A tryptophan on one helix is the most distinctive residue of this site on Alpha helix chain, a bacterial protein. Beside it, a second helix presents a nonpolar strip of valine, leucine and methionine, with serines at one end and aspartates at the other.

Target sequence: MPIQQKRDFDINEQRRQTFLQSQKLSRKLQDDWVTLEKGQYPLTMKVSEINSKKVAILMKIDDINQANERWKKDTEQLRRNGVIK

The starting design was an 89-residue helical minibinder: MSALEELAELLGVSPDEIVAEARAEAREQRERRRSGEPPRPPVSGSRSPRGRLLWMAIEAMAGAMQDGDIEEAERTLRRLVRWRRRRLQ

Structure prediction before any mutation:
């Protein structure tokens, strides 16, 4: 089982790094949102453009949240199956 | 069919309801800018998927109402329609 345990470990580490990268992206998107909400944008930028950028941020955050929920479900299933602790 | 009408169909509401809520949001955004109130956090998992989609449409329309920029709103609403349909598959 050492080969199986090594493959399981590598899979879990790859999944952990993917989750951490998604968390960094989510925090960056939240920071971008605060910047737009504070009105820290060029004076020539229209409110419609600002709101469109805010909508794009919301879509990206929602996509990340959906992927993170899938990650959590997959991790729990692996733990129930004894693949990880 | 306009992006607003298509999005209203996906949401199960009339386009007029989206417009009315967007008008209220535009007023609120103008008041927040004048008062200097702290920014609101982005909508996250606290709303249903349908509720988040509605909120996004309201945000885009509110911007168009403040600027008269129908083309920017149409682009954003079209992106929302495509994004929502992709997630329903």
């Amino acid at each position: 089982m050492p080969i199986q345990q090594k493959r399981d470990f590598d899979i879990n580490e790859q999944r952990r790094q993917t989750f951490l990268q998604s968390q960094k992206l989510s925090r960056k998107l939240q920071d971008d949102w605060v910047t737009l909400e504070k009105g820290q944008y060029p004076l020539t930028m229209k409110v419609s453009e600002i709101n469109s950028k805010k909508v794009a941020i919301l879509m990206k955050i929602d996509d990340i949240n959906q992927a993170n929920e899938r990650w959590k479900k997959d991790t729990e299933q692996l733990r129930r199956n004894g693949v990880i602790k | 069919m306009s992006a607003l009408e298509e999005l209203a169909e996906l949401l199960g509401v009339s386009p007029d309801e989206i417009v009315a809520e967007a008008r209220a949001e535009a007023r609120e955004q103008r008041e927040r800018r004048r008062s200097g109130e702290p920014p609101r956090p982005p909508v996250s998992g606290s709303r249903s998927p349908r509720g988040r989609l509605l909120w996004m449409a309201i945000e885009a329309m509110a911007g168009a109402m403040q600027d008269g920029d129908i083309e920017e709103a149409e682009r954003t609403l079209r992106r929302l329609v495509r994004w929502r349909r992709r997630r329903l598959q």

Its third and fourth helices lay along the target's V55, L58 and M59, while a proline-rich loop reached the target's W33. All structures and binding outcomes described here were computed, and none was measured.

## Design 1: R33->K and Q66->L

The binder mutations R33->K and Q66->L together underperformed the starting design in silico by a wide margin. The binder's Q66, on helix 3, had rested against the target's V47, which R33 on helix 2 only grazed. Leucine might seem a natural partner for valine, but the variant could not be placed reliably on the target, leaving no new contacts to explain the result. The starting design remained the current lead.

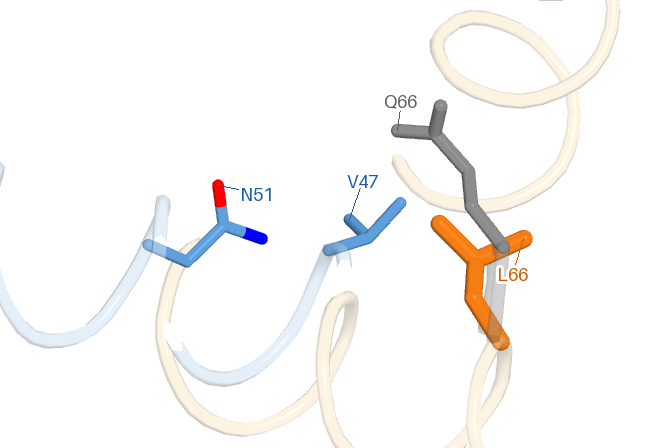
The binder's Q66->L is shown near target V47 and N51, with the old side chain in gray, the new one in orange and target residues in blue. Dashes in these pictures mark polar contacts in a single prediction; the text counts only contacts that most of the models share.

## Design 2: R33->E and A62->L

With R33->E and A62->L, the binder was predicted to bind more weakly than the current lead. E33 found no stable partner, and L62 on helix 3 merely brushed the target's N51, as alanine had. Elsewhere, N51 lost its hydrogen bond from the binder's Q29 and its packing with E59, and the binder's P42 left target I61. The larger side chain may have disturbed the fit around N51, though the charge reversal could also have mattered. Neither mutation was kept.

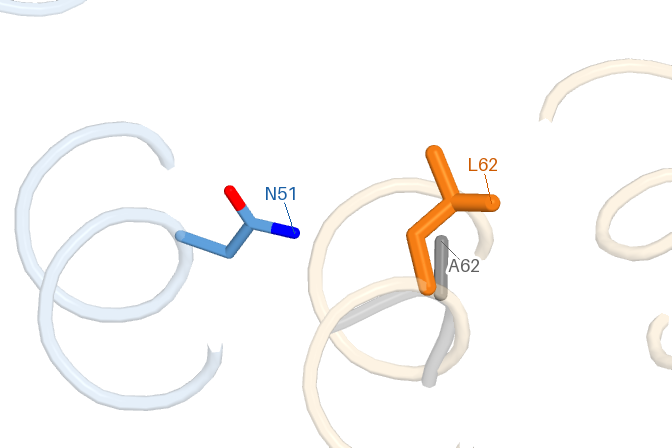
Binder mutation A62->L is shown beside target N51.

## Design 3: M56->Y and G63->I

Predicted affinity fell sharply when M56->Y was combined with G63->I. Both positions were on binder helix 3, where M56 had nestled among the target's V55, L58 and M59, and G63 had skimmed V47, S48 and N51. The variant gave no dependable binding pose. A rigid ring in place of flexible methionine, or a branched side chain in place of glycine, could each have crowded the helices apart. The pair was discarded.

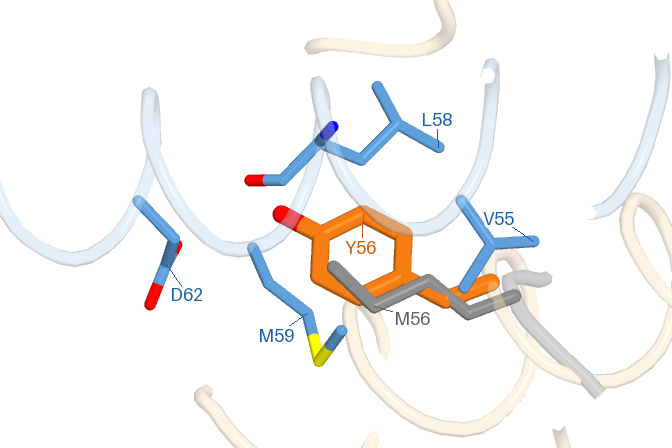
Binder mutation M56->Y is shown with target V55, L58, M59 and D62, with the variant laid onto the earlier design's pose.

## Design 4: R40->N and E72->Y

The pair R40->N and E72->Y was expected to reduce affinity. In the binder's loop, R40 had formed a backbone hydrogen bond to target W33, a residue that N40 scarcely reached. On helix 4, Y72 still lay against the target's S48 and E49 but lost glutamate's packing and hydrogen bond with S52. The binder's E59 also drew away from target E37 and K54. Either lost hydrogen bond could have contributed, and the current lead stood.

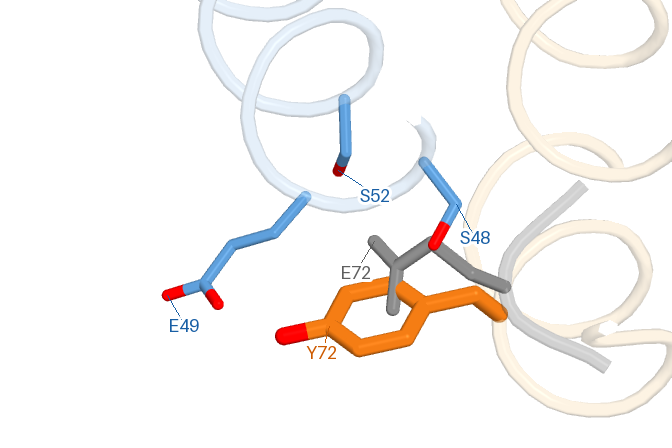
Binder mutation E72->Y is shown with target S48, E49 and S52.

## Design 5: Q29->T and R87->V

Introducing Q29->T and R87->V was predicted to diminish binding greatly. The binder's Q29, on helix 2, had hydrogen-bonded to target N51. R87, near the end of helix 4, had formed salt bridges with target D62 and D63 and a hydrogen bond with target Q66. Threonine has less reach than glutamine, and valine's side chain can make neither kind of polar bond. With no trustworthy pose for the variant, the two effects could not be separated, and both mutations were dropped.

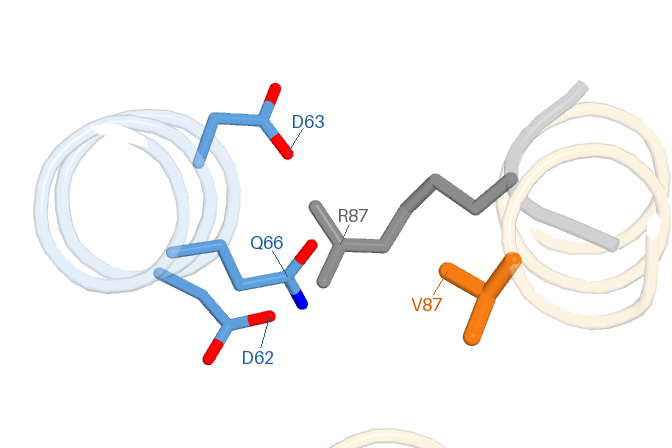
Binder mutation R87->V is shown with target D62, D63 and Q66.

## Design 6: V43->P and E59->L

A binder carrying V43->P and E59->L outperformed the current lead in silico. On helix 3, E59 had made a salt bridge with target K54 but also sat close to the like charge of target E37. L59 gave up that bridge, packed against the target's W33 and V55, and retained the backbone hydrogen bond to N51. The binder's R40 gained a salt bridge and a backbone hydrogen bond with E37, and its G63 gained a backbone hydrogen bond with target S48.

Removing the acid plausibly freed E37 to pair with arginine while giving the tryptophan a nonpolar neighbor. P43 had no consistent contact in this model, whereas valine had grazed target L58, but proline may have stiffened the loop. The credit belonged to the pair, and this design became the current lead.

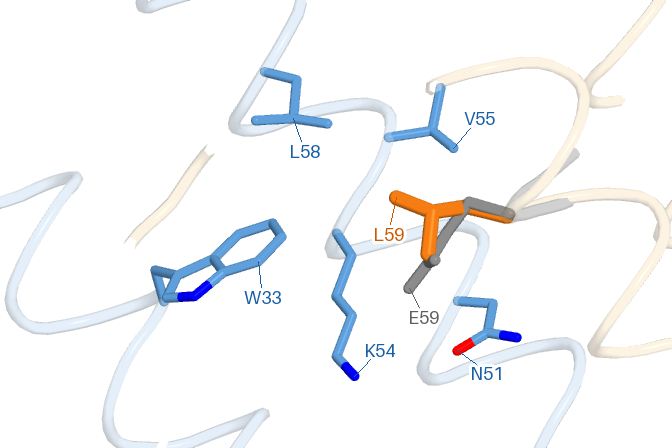
Binder mutation E59->L is shown among target W33, N51, K54, V55 and L58.

## Design 7: W55->F

Predicted affinity increased with the single mutation W55->F on binder helix 3. Both rings packed against the target's L58, and the only gain was elsewhere, between the binder's P39 and target V34. The smaller ring may have let the loop settle closer, although the contacts did not establish this. F55 was carried forward with P43 and L59 in the current lead.

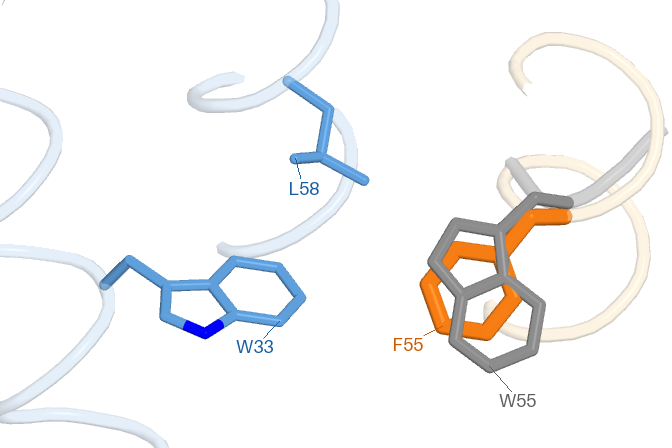
Binder mutation W55->F is shown with target W33 and L58.

## Design 8: R87->H

R87->H left predicted affinity about where it was. Histidine gave up arginine's salt bridges to target D62 and D63 but hydrogen-bonded to D63 and Q66. Salt bridges at an exposed edge compete with water, which may explain why hydrogen bonds served about as well. The current lead kept R87.

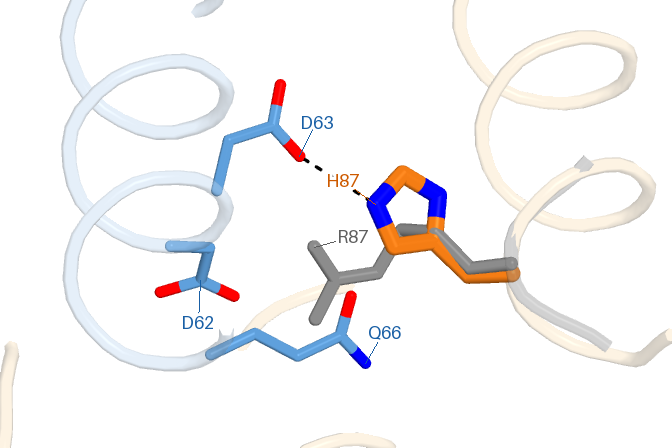
Binder mutation R87->H is shown with target D62, D63 and Q66.

## Design 9: E72->K and W83->L

Two mutations on binder helix 4, E72->K and W83->L, were together predicted to weaken binding. K72 lay against the target's S48, E49 and S52 but, like tyrosine earlier, lacked the hydrogen bond to S52. W83 had covered target M59, D62 and D63 and hydrogen-bonded to D63, whereas the smaller L83 made no lasting contact. The backbone bonds from the binder's G63 and A64 to S48 also disappeared, as did the salt bridge from its D69 to target K46. Either mutation might have loosened the fit, and neither was adopted.

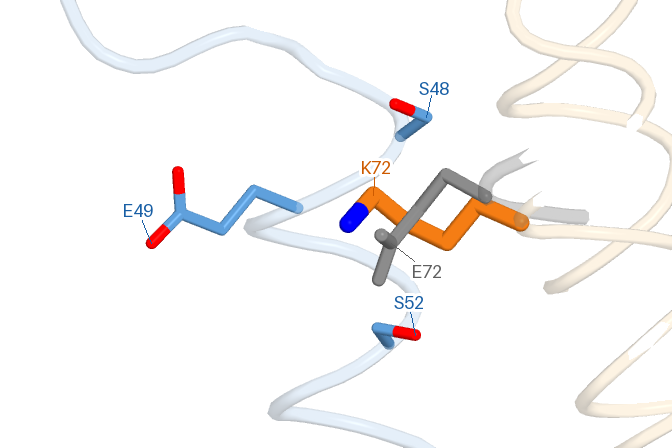
Binder mutation E72->K is shown with target S48, E49 and S52.

## Design 10: L59->G

On its own, L59->G underperformed the current lead in silico. The binder's backbone still hydrogen-bonded to target N51, but the packing on W33 and V55 vanished, along with the backbone bond from binder R40 to target E37. Glycine is as uncharged as leucine, so avoiding an acid here was apparently only part of the story. Leucine's nonpolar bulk, and perhaps its greater helix-forming tendency, seemed to matter too. L59 stayed.

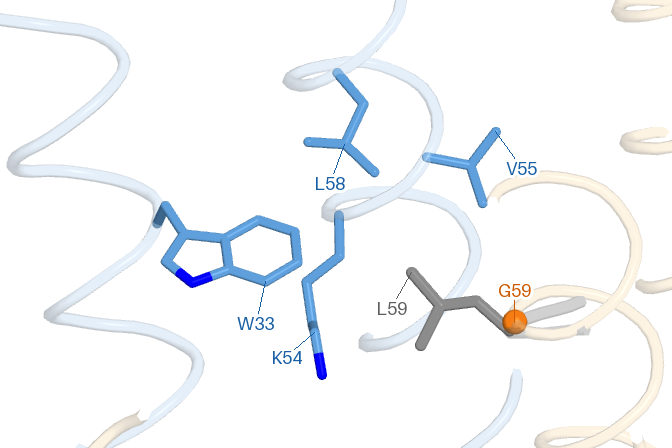
Binder mutation L59->G is shown with target W33, K54, V55 and L58.

## Design 11: R87->Q

The binder with R87->Q performed on a par with the current lead in silico. Glutamine made only glancing contact with the target's D62, D63 and Q66. Together with the histidine result, this suggested that arginine's bonds here added little. It also cast suspicion on Q29->T in design 5, though valine was never tested alone. R87 was retained.

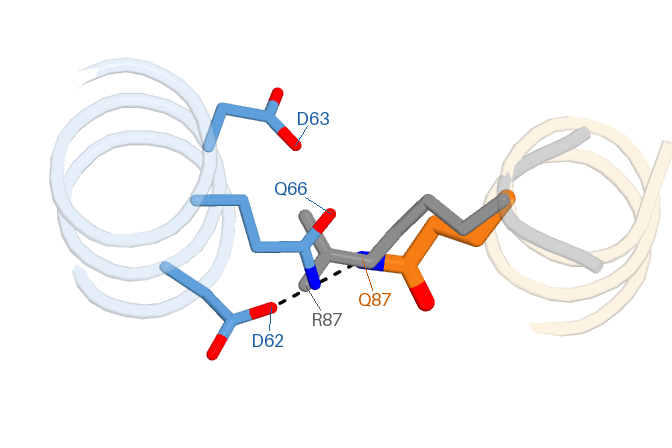
Binder mutation R87->Q is shown with target D62, D63 and Q66.

## Design 12: R33->K

Tested alone, R33->K had no clear effect on predicted binding. Both basic side chains only brushed target Y41, and the binder's R40 lost its backbone bond to target E37 at no evident cost. This made Q66->L the likelier source of the large drop in design 1, although the current lead had changed since then. The mutation was not carried forward.

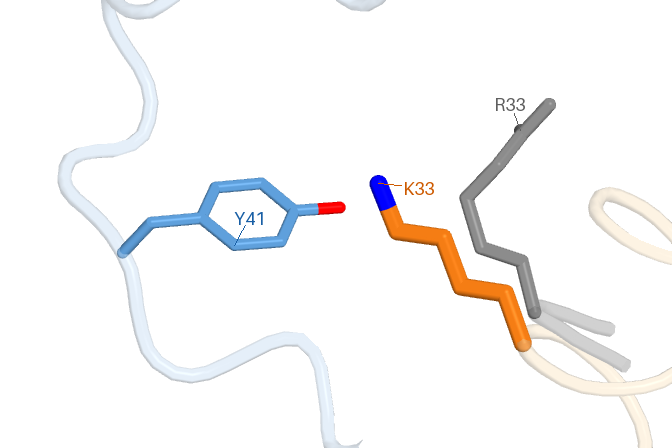
Binder mutation R33->K is shown near target Y41.

## Design 13: D69->S and T76->K

Predicted affinity decreased with D69->S and T76->K. In the loop before binder helix 4, serine lost aspartate's salt bridge to target K46. On that helix, K76 kept a hydrogen bond to target S52 and added one to the backbone of S48, but gave up threonine's packing on V55. The binder's G63 and A64 lost their backbone bonds to S48, and its D67 stopped packing there. New contacts with target Y41, N51 and K46 apparently did not compensate, and the pair was set aside.

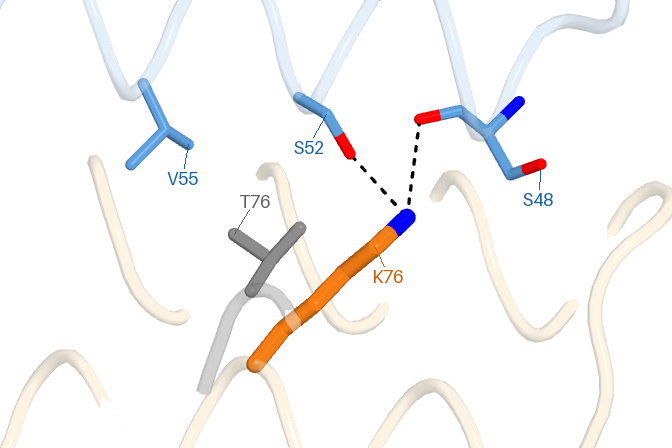
Binder mutation T76->K is shown with target S48, S52 and V55.

## Design 14: P42->S

With P42->S in the binder's loop, modelled binding was essentially unchanged. Serine preserved proline's packing on target W33 and added a hydrogen bond to Q30, while the binder's R87 lost its salt bridge to target D62. A small residue able to lie against the tryptophan seemed sufficient. The current lead kept P42.

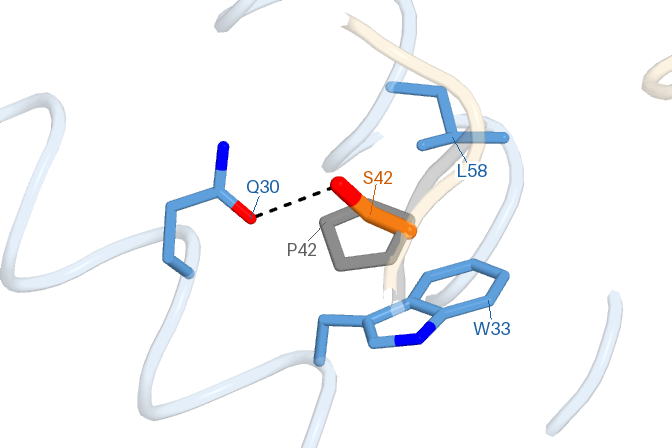
Binder mutation P42->S is shown with target Q30, W33 and L58.

## Design 15: M56->I

The mutation M56->I was expected to reduce affinity substantially. Isoleucine still packed against the target's V55 and L58 but no longer reached M59. The binder also lost packing from R52 to target D62 and from P43 to target W33, plus the backbone bond from R40 to target E37, despite gains at target Y41, K46 and V47. Methionine's long, unbranched chain probably fitted this spot in a way that shorter, branched isoleucine could not. The tyrosine variant in design 3 was consistent with such a shape requirement. M56 was kept.

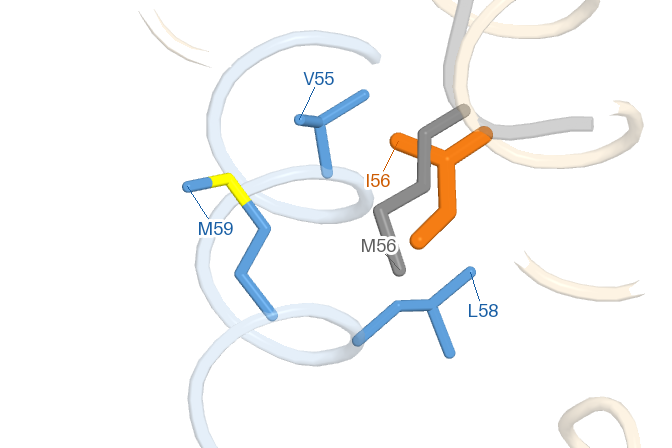
Binder mutation M56->I is shown with target V55, L58 and M59.

## Design 16: A64->I

A64->I on binder helix 3 made little difference to predicted affinity. Alanine's backbone hydrogen bond to target S48 gave way to a faint contact. Elsewhere, the binder's P42 gained packing on target I61, and its R40 lost the backbone bond to target E37. These small changes may have offset one another, and the current lead was unchanged.

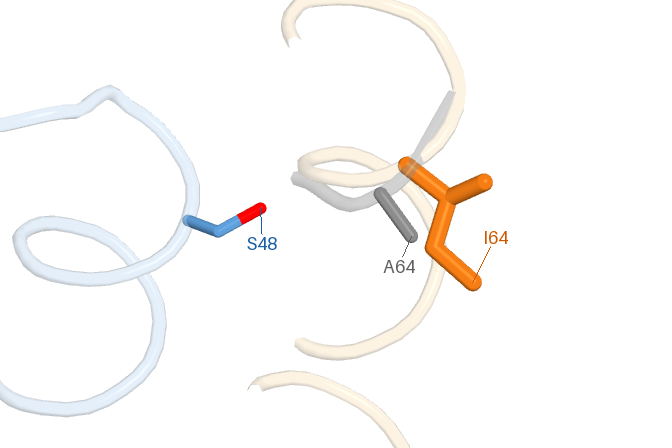
Binder mutation A64->I is shown beside target S48.

## The best design

Design 7, carrying V43->P, W55->F and E59->L, was the best overall. It was predicted to bind far more tightly than the starting design, with a confidently modelled interface.

Final sequence: MSALEELAELLGVSPDEIVAEARAEAREQRERRRSGEPPRPPPSGSRSPRGRLLFMAILAMAGAMQDGDIEEAERTLRRLVRWRRRRLQ

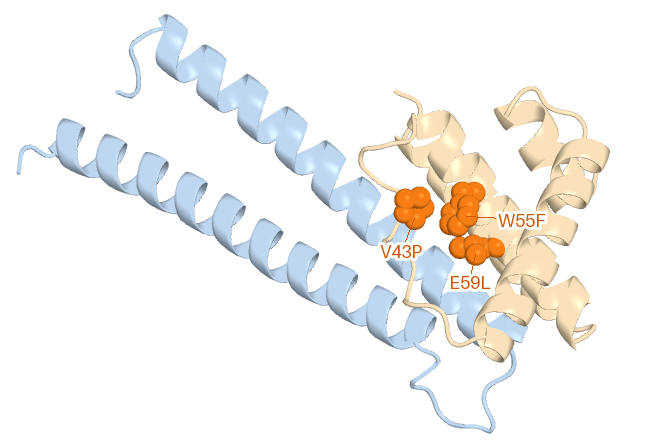
The whole final complex is shown with the target in pale blue, the binder in pale orange and the side chains that differ from the start as orange spheres.

## What the target wants

The predictions favored a well-fitted nonpolar core over the target's W33, V55, L58 and M59. On the binder, that meant flexible methionine at 56, leucine at 59, and phenylalanine over tryptophan at 55. L80 and W83 extended the cover over target M59, while the loop containing P43 lay against W33 and paired R40 with target E37.

Around that core, the favored designs kept the binder's Q29 on target N51, Q66 on V47, G63 and D67 on S48, D69 on K46, and E72 and T76 on S52. These positions were changed only in pairs, or in D67's case not at all, so their individual importance remained uncertain. Binder positions 33, 42, 64 and 87 each tolerated at least one substitution without a predicted gain.

The predictions argued most directly against isoleucine at binder position 56 and glycine at 59. With less certainty, they also disfavored an acid at 59 near target E37, bulky residues at binder positions 62 and 63, leucine at 66 or 83, and mutations that broke up the hydrogen bonds around the target's S48, N51 and S52.